Minibinder variants against a polysaccharide biosynthesis domain-containing protein

The target is a polysaccharide biosynthesis domain-containing protein from Endopterygota, or possibly one domain of it. Its binding site combines a helical surface with neighbouring loops.

Target sequence: MDVLSRPAEEFGNDETLERLWAAKAMEHSDIYFNMLCSVDTRWLQLTPNDDLIYTHFKQDFPDMDVSYVNENEIKNSMNKAKWRIFCEKFKNIVEDYSFGTLMRADAKGDYSEVNTMLVPRVQFYAIEIARNRENLNNEVKKRFKCMAKPNIEAQEHSKIAT

Starting design, an 82-residue minibinder: MLKGMSKEEKLKLLREKAKEVAREYFEASGEPNAEEEYEKQAEKADKADAREVANLAFFYVFQGAKKSLEEILELALDLVDD

Here is the predicted structure of the unmutated complex.
């Protein structure tokens, strides 16, 4: 499902609106990635309903490997239908449940083009809550925090934890 | 910005920023119970620790509230220890 294109279709395929949706999705991914780089991801909560989402995710996808998500596997017709059923459980609980959201394929990587896929927001929540709780996202903090610790005063003013 | 602020002053500011983004969200929502729901979140923010307040603020930022996003991130990164 091309979730980012849903609002554009409702507005008649305006290229300006499509660029605005893409920019918002990229901004969301930048915010989230900065959090992963900076905080202990095990305390990070993504929604007021994280426990419910995680419980249903483990019930519906008990064997899914969340450390690396293969886009071709989650988007085949059978799994796409299964994810649609999962996401619809939350349409009255999670307001933005179907919004297009950028998700990393490999939990150890960043939001490079090759490591980024577009998924519905609830699918993003389910997978990322699992990654956080199962301590799979802590590799991001190790890799990027250790690699990019600038010592200039502008960056020491509160933008990052040094 | 955050220069010279104590941890308690930073937490108070983070609580205020969390309430700002929650208010923005509920005012835009059109929900019949929006004011009641906002008041619940505001009370929660006033009682919450730094982790809980950061998570509350991030939730409303992720819902599209745009006020004070950079400051919320700076406060959360500074206040929530590993």
């Amino acid at each position: 499902m091309d979730v980012l294109s849903r609002p554009a279709e409702e507005f008649g395929n305006d290229e300006t609106l499509e660029r605005l949706w893409a920019a918002k999705a990229m901004e969301h991914s930048d915010i989230y990635f900065n959090m992963l780089c900076s905080v202990d991801t095990r305390w990070l909560q993504l929604t007021p309903n994280d426990d419910l989402i995680y419980t249903h995710f483990k019930q519906d996808f008990p064997d899914m490997d969340v450390s690396y998500v293969n886009e071709n596997e989650i988007k085949n017709s059978m799994n796409k239908a299964k994810w649609r059923i999962f996401c619809e459980k939350f349409k009255n609980i999670v307001e933005d449940y179907s919004f297009g959201t950028l998700m990393r394929a490999d939990a150890k990587g960043d939001y490079s083009e090759v490591n980024t896929m577009l998924v519905p927001r609830v699918q993003f929540y389910a997978i990322e809550i699992a990654r956080n709780r199962e301590n799979l996202n802590n590799e991001v903090k190790k890799r990027f925090k250790c690699m990019a610790k600038p010592n200039i005063e502008a960056q020491e003013h509160s933008k990052i934890a040094t | 910005m955050l220069k010279g602020m104590s941890k308690e002053e930073k937490l108070k500011l983070l609580r205020e920023k969390a309430k700002e983004v929650a208010r923005e969200y509920f005012e835009a929502s059109g929900e019949p119970n929006a004011e009641e729901e906002y008041e619940k979140q505001a009370e929660k923010a006033d009682k919450a620790d730094a982790r809980e307040v950061a998570n509350l603020a991030f939730f409303y930022v992720f819902q599209g509230a745009k006020k004070s996003l950079e400051e919320i991130l700076e406060l959360a990164l500074d206040l929530v220890d590993d």

All structures and outcomes here are computed predictions for the binding interface, not measurements.

In the starting design, binder helix 3 makes most of the contacts, lying across target residues H28, I31, Y32 and M35 and the stretch from W43 to P48. Helix 4 adds packing against target I31, M35 and W43. Binder Y25 hydrogen-bonds to target E95, and binder Q63 to target D96 and Y125.

Each variant is an edit to the reference, meaning the best binder so far, and is compared with it. The starting design is the first reference.

Variant 1. F58H replaces a helix 3 phenylalanine that rests against target M35 and L44. The variant is predicted to associate far less readily than the reference. It cannot be placed on the target with confidence, so its contacts are unknown. Histidine is smaller and more polar than phenylalanine, and probably suits this hydrophobic patch poorly.

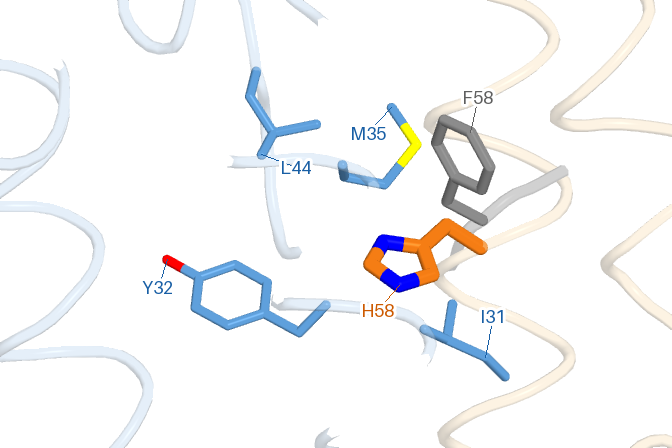
F58H with target I31, Y32, M35 and L44, showing the old side chain in gray, the new one in orange and target residues in blue. In every panel, a dashed line is a polar contact in that particular model; only those that persist from model to model count as bonds in the text.

Variant 2. L69M changes a helix 4 leucine that touches target I31. Predicted binding roughly holds, and the reference stays. The methionine finds no lasting target contact, the binder shifts, and binder Q63 loses its hydrogen bond to target Y125. This suggests that neither that bond nor the leucine's contact contributes much.

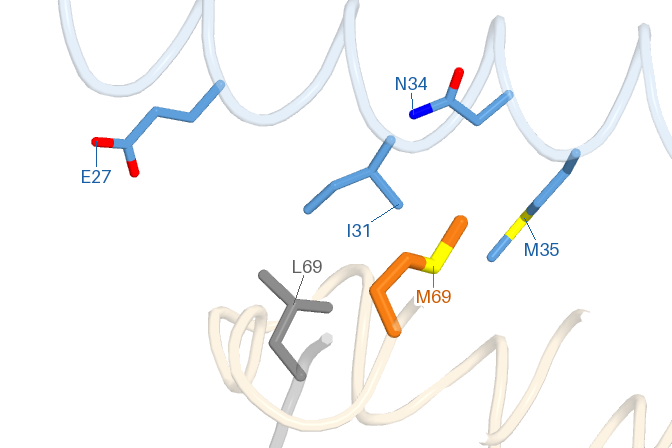
L69M with target E27, I31, N34 and M35.

Variant 3. V80F puts an aromatic ring in place of a helix 4 valine that sits against target W43. Computed affinity decreases relative to the reference, and no reliable bound arrangement emerges. The ring may be too large for the space beside the tryptophan.

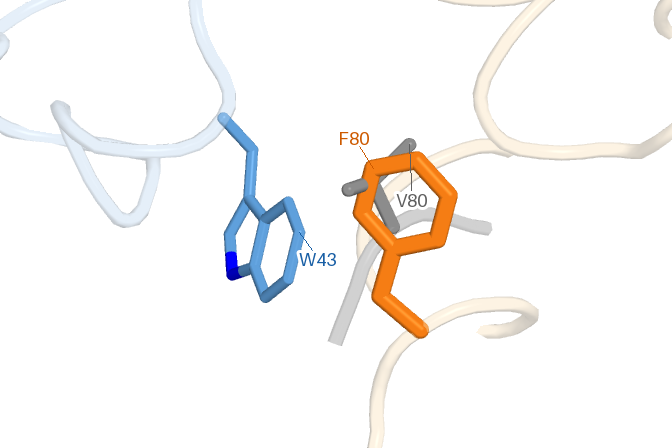
V80F beside target W43.

Variant 4. V80M exchanges the same valine, next to target W43, for a flexible, unbranched side chain. The binder bearing V80M is predicted to underperform the reference, and its placement is again uncertain. Both replacements are hydrophobic and larger than valine, so the position probably needs a compact residue.

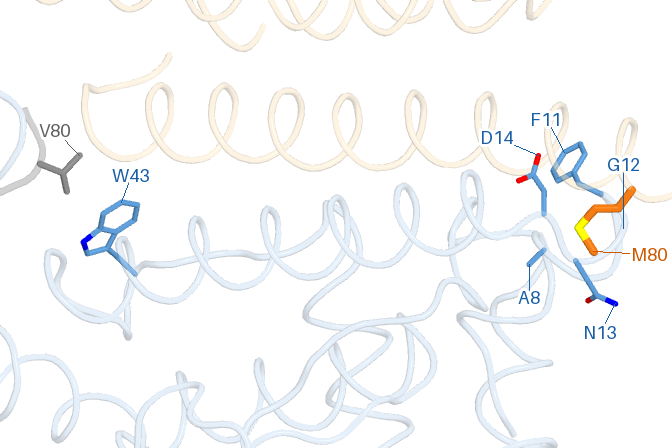
V80M with target residues including F11, N13, D14 and W43.

Variant 5. N55T alters a helix 3 asparagine that lies against target W43 and Q45 and hydrogen-bonds to the backbone of both. The binder is expected to be looser than the reference. No dependable model of the complex results, but threonine is shorter and lacks the amide, so it is unlikely to reproduce those bonds.

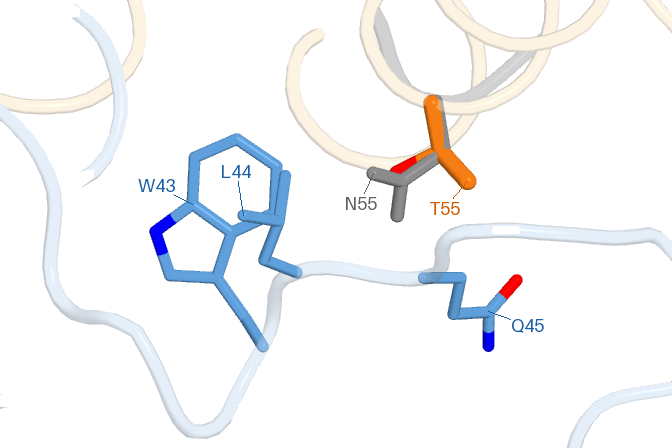
N55T with target W43, L44 and Q45.

Variant 6. L2Q changes a loop leucine near the binder's N terminus that has no consistent contact with the target. The variant shows essentially unchanged predicted binding and is not kept. The glutamine also stays clear of the target. Binder Q63 loses its hydrogen bond to target Y125, again at little apparent cost.

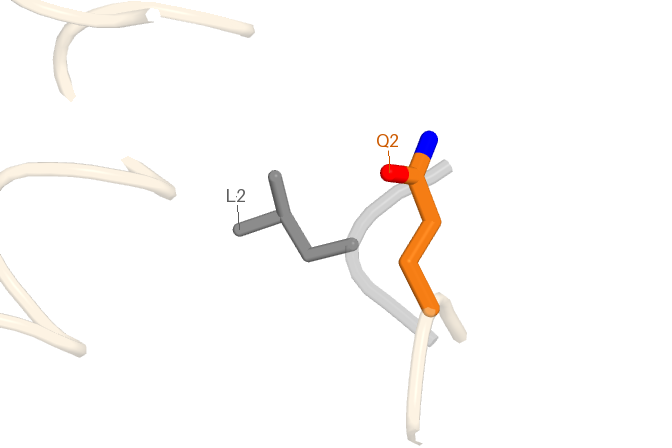
L2Q, with no target residue near enough to be drawn.

Variant 7. F59Y adds a hydroxyl to a helix 3 ring that lies on target loop residues T47 and P48. The variant is predicted to associate more readily than the reference and takes its place. The tyrosine keeps the same partners, while binder V61 gains contact with target M35. A small adjustment in packing may help, but no hydrogen bond from the hydroxyl to the target appears, and the contacts do not clearly explain the gain.

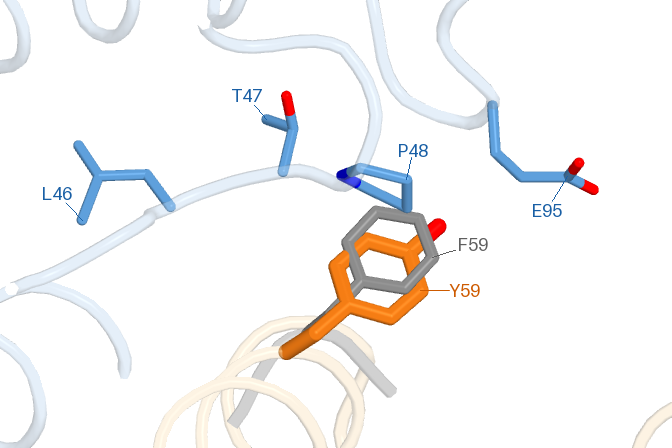
F59Y with target L46, T47, P48 and E95.

Variant 8. N55T is now made in the binder carrying Y59, where the asparagine touches target W43, L44 and Q45 and retains its bonds to the target backbone. Predicted binding worsens sharply, and the variant has no well-defined position on the target. The loss in both backgrounds supports the idea that the amide anchors helix 3 to this stretch of backbone.

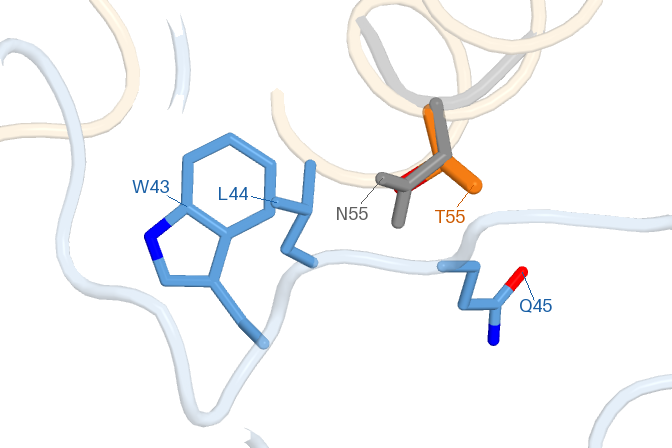
N55T beside target W43, L44 and Q45.

Variant 9. L73S replaces a helix 4 leucine that contacts target M35 and S38. Modelled affinity falls far below that of the reference, and the complex is too uncertain for its contacts to be read. A small, polar serine probably cannot supply the hydrophobic cover that leucine gives the target methionine.

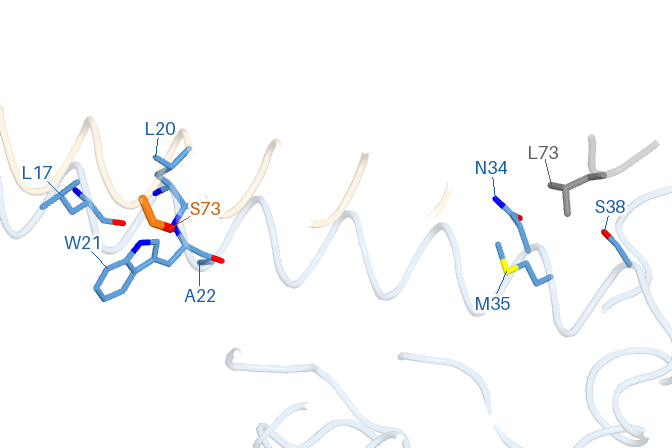
L73S with target residues including W21, N34, M35 and S38.

Variant 10. L77K puts a positive charge in place of a helix 4 leucine that rests on target S38. The binder bearing L77K is predicted to outperform the reference by a wide margin, making F59Y+L77K the new reference. The lysine only grazes target S38 and V39, but the binder settles into a different position. Binder A76 now meets target W43, and binder D81 touches target V39 and hydrogen-bonds to the backbone of target D40. The benefit probably comes from this reseating more than from the lysine's own contacts.

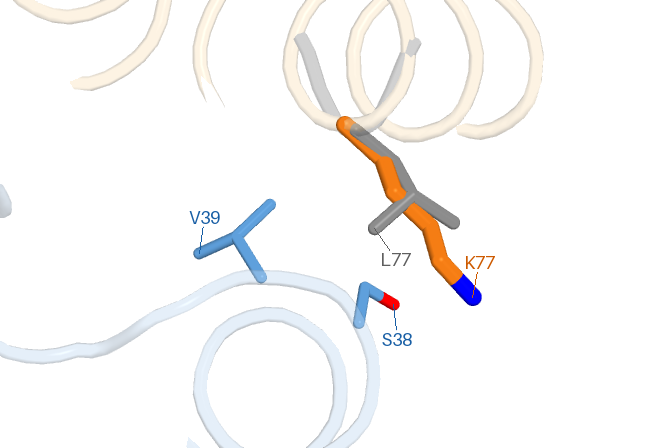
L77K with target S38 and V39.

Variant 11. K77T swaps that lysine, in glancing contact with target S38 and V39, for a short, branched residue. The binder is expected to be looser than the reference, so lysine stays. The threonine hydrogen-bonds to the backbone of target S38, but the binder moves, parting its V61 from target M35 and its A76 from target W43. The new bond apparently does not repay the lost packing.

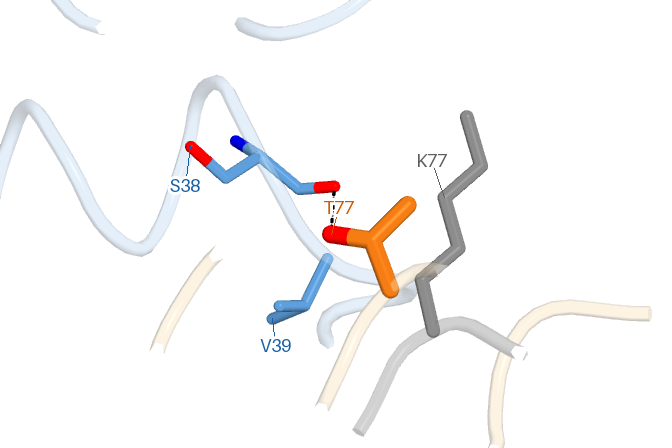
K77T with target S38 and V39.

Variant 12. E24Q removes the charge from a helix 1 glutamate that has no stable target contact. The variant shows greatly reduced predicted binding. The glutamine has no partner on the target either, yet the binder shifts, its V61 leaving target M35 and its K66 leaving target I31. The effect seems indirect, and the contacts do not reveal why this edit moves the binder.

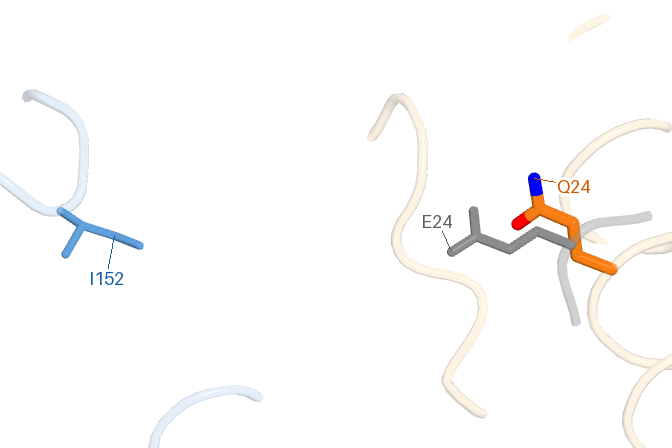
E24Q with target I152.

Variant 13. L69F introduces an aromatic ring at the helix 4 leucine that touches target I31. The variant is predicted to associate more readily than the reference, and the edit is carried forward. The phenylalanine spans target I31, N34 and M35, although binder V61 loses target M35 and binder K66 loses target I31. A broad, rigid ring probably covers this face of the target helix better than leucine or the flexible methionine of variant 2, which was made in an earlier background.

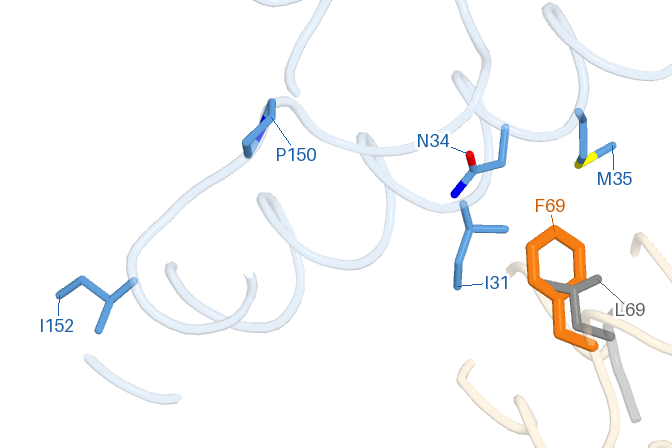
L69F with target I31, N34, M35, P150 and I152.

Variant 14. F62L trims a helix 3 phenylalanine that contacts target H28, I31, Y32, M35 and L46. Predicted binding improves, and this variant becomes the reference. The leucine keeps all of those partners except L46, while binder V61 regains target M35 and binder K66 regains target I31. The smaller side chain may let its neighbours settle closer to the target.

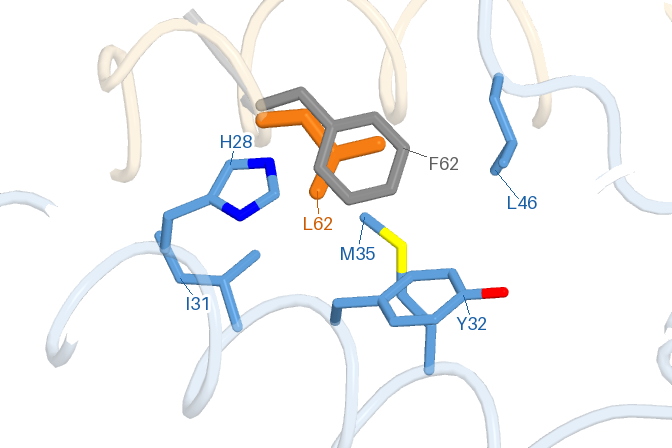
F62L with target H28, I31, Y32, M35 and L46.

Variant 15. Y59F takes the hydroxyl back off the helix 3 ring lying on target T47 and P48. Computed affinity is maintained at about the level of the reference, which keeps its tyrosine. The phenylalanine touches the same residues. The ring therefore seems to do the work, and the advantage of tyrosine in variant 7 may depend on the rest of the binder.

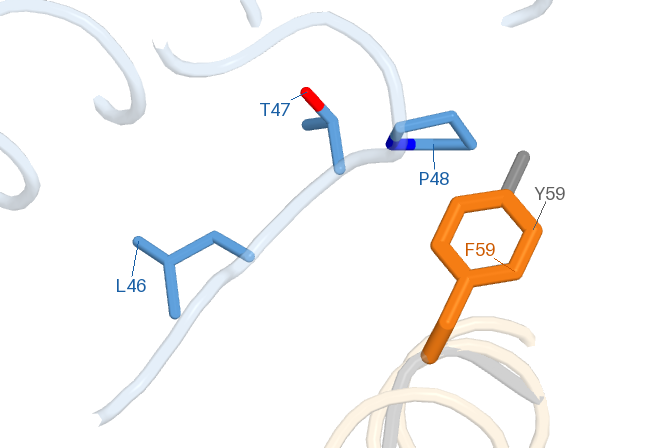
Y59F with target L46, T47 and P48.

Variant 16. E70D shortens a helix 4 glutamate that lies against target K149 and forms a salt bridge with it. The binder bearing E70D is predicted to perform much like the reference and is not adopted. The aspartate makes no persistent target contact. The salt bridge thus appears to add little, as is common for charge pairs that compete with water.

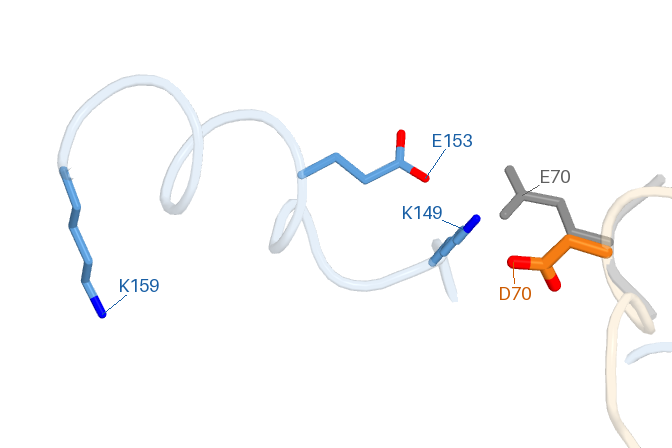
E70D with target K149, E153 and K159.

Variant 17. A54L enlarges a helix 3 alanine that sits against target W43. The binder is expected to be far looser than the reference. The leucine reaches target M35 as well as W43, but the binder is displaced: its V61 loses target M35, and its D81 comes close to the like charge of target D40. The extra bulk probably wedges apart a closely fitted region.

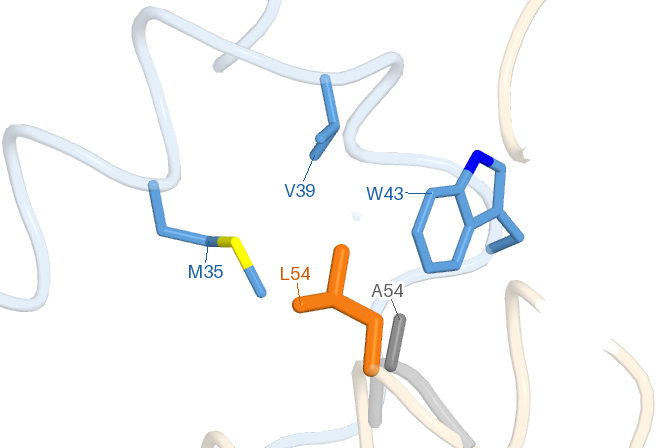
A54L with target M35, V39 and W43.

Variant 18. R51M replaces a helix 3 arginine that lies against target W43 with an uncharged chain. The variant shows about the same predicted binding, and the reference is unchanged. The methionine also rests on the tryptophan, suggesting that this contact relies on the nonpolar part of the side chain more than on charge.

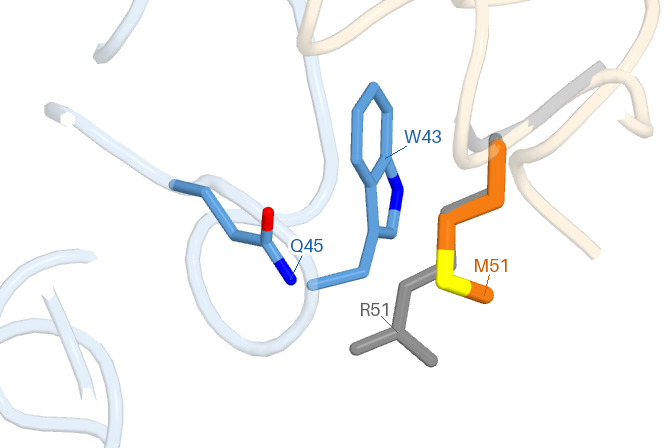
R51M with target W43 and Q45.

The best design overall is variant 14, which carries F59Y+F62L+L69F+L77K. Its predicted binding is far better than that of the starting design, and its interface is modelled with confidence.

Final sequence: MLKGMSKEEKLKLLREKAKEVAREYFEASGEPNAEEEYEKQAEKADKADAREVANLAFYYVLQGAKKSFEEILELAKDLVDD

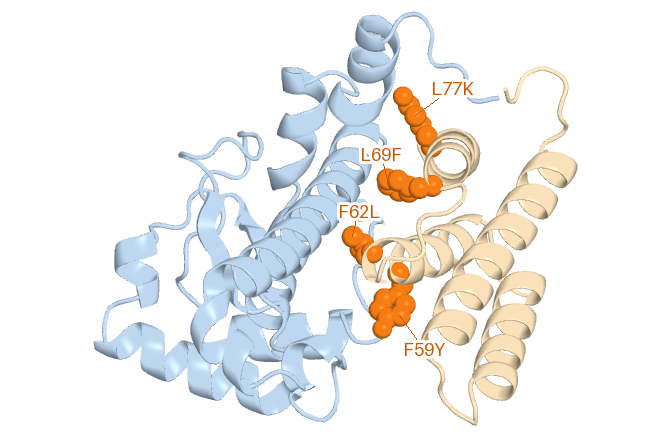
The whole final complex, with the target in pale blue, the binder in pale orange and the side chains that differ from the start as orange spheres.

The predictions favor a binder that covers the hydrophobic surface of target I31, M35, W43 and L44 with helices 3 and 4. On the binder, this calls for a nonpolar ring at F58 and a substantial hydrophobic side chain at L73. Near target I31, the preferred size depends on position: phenylalanine does better than leucine at binder position 69, and with that ring in place, leucine does better than phenylalanine at 62. Beside target W43, the predictions favor the compact binder residues A54 and V80. An aromatic ring at binder position 59 covers target T47 and P48, with tyrosine and phenylalanine about equal in the final background.

Among polar residues, the predictions favor binder N55, whose amide bonds to the backbone of target W43 and Q45. They also favor lysine at binder position 77, which accompanies a seating that brings binder A76 to target W43 and binder D81 to target V39 and D40. Binder E24 is best retained, although its role is unexplained. Binder positions 2, 51 and 70 tolerate the one substitution tried at each.

The edits to avoid, by these predictions, are smaller polar residues at binder positions 58 and 73, added bulk at 54 and 80, and loss of the amide at 55. A new local contact can also come with weaker predicted binding when the binder shifts and gives up packing elsewhere, so each edit is best judged across the whole interface.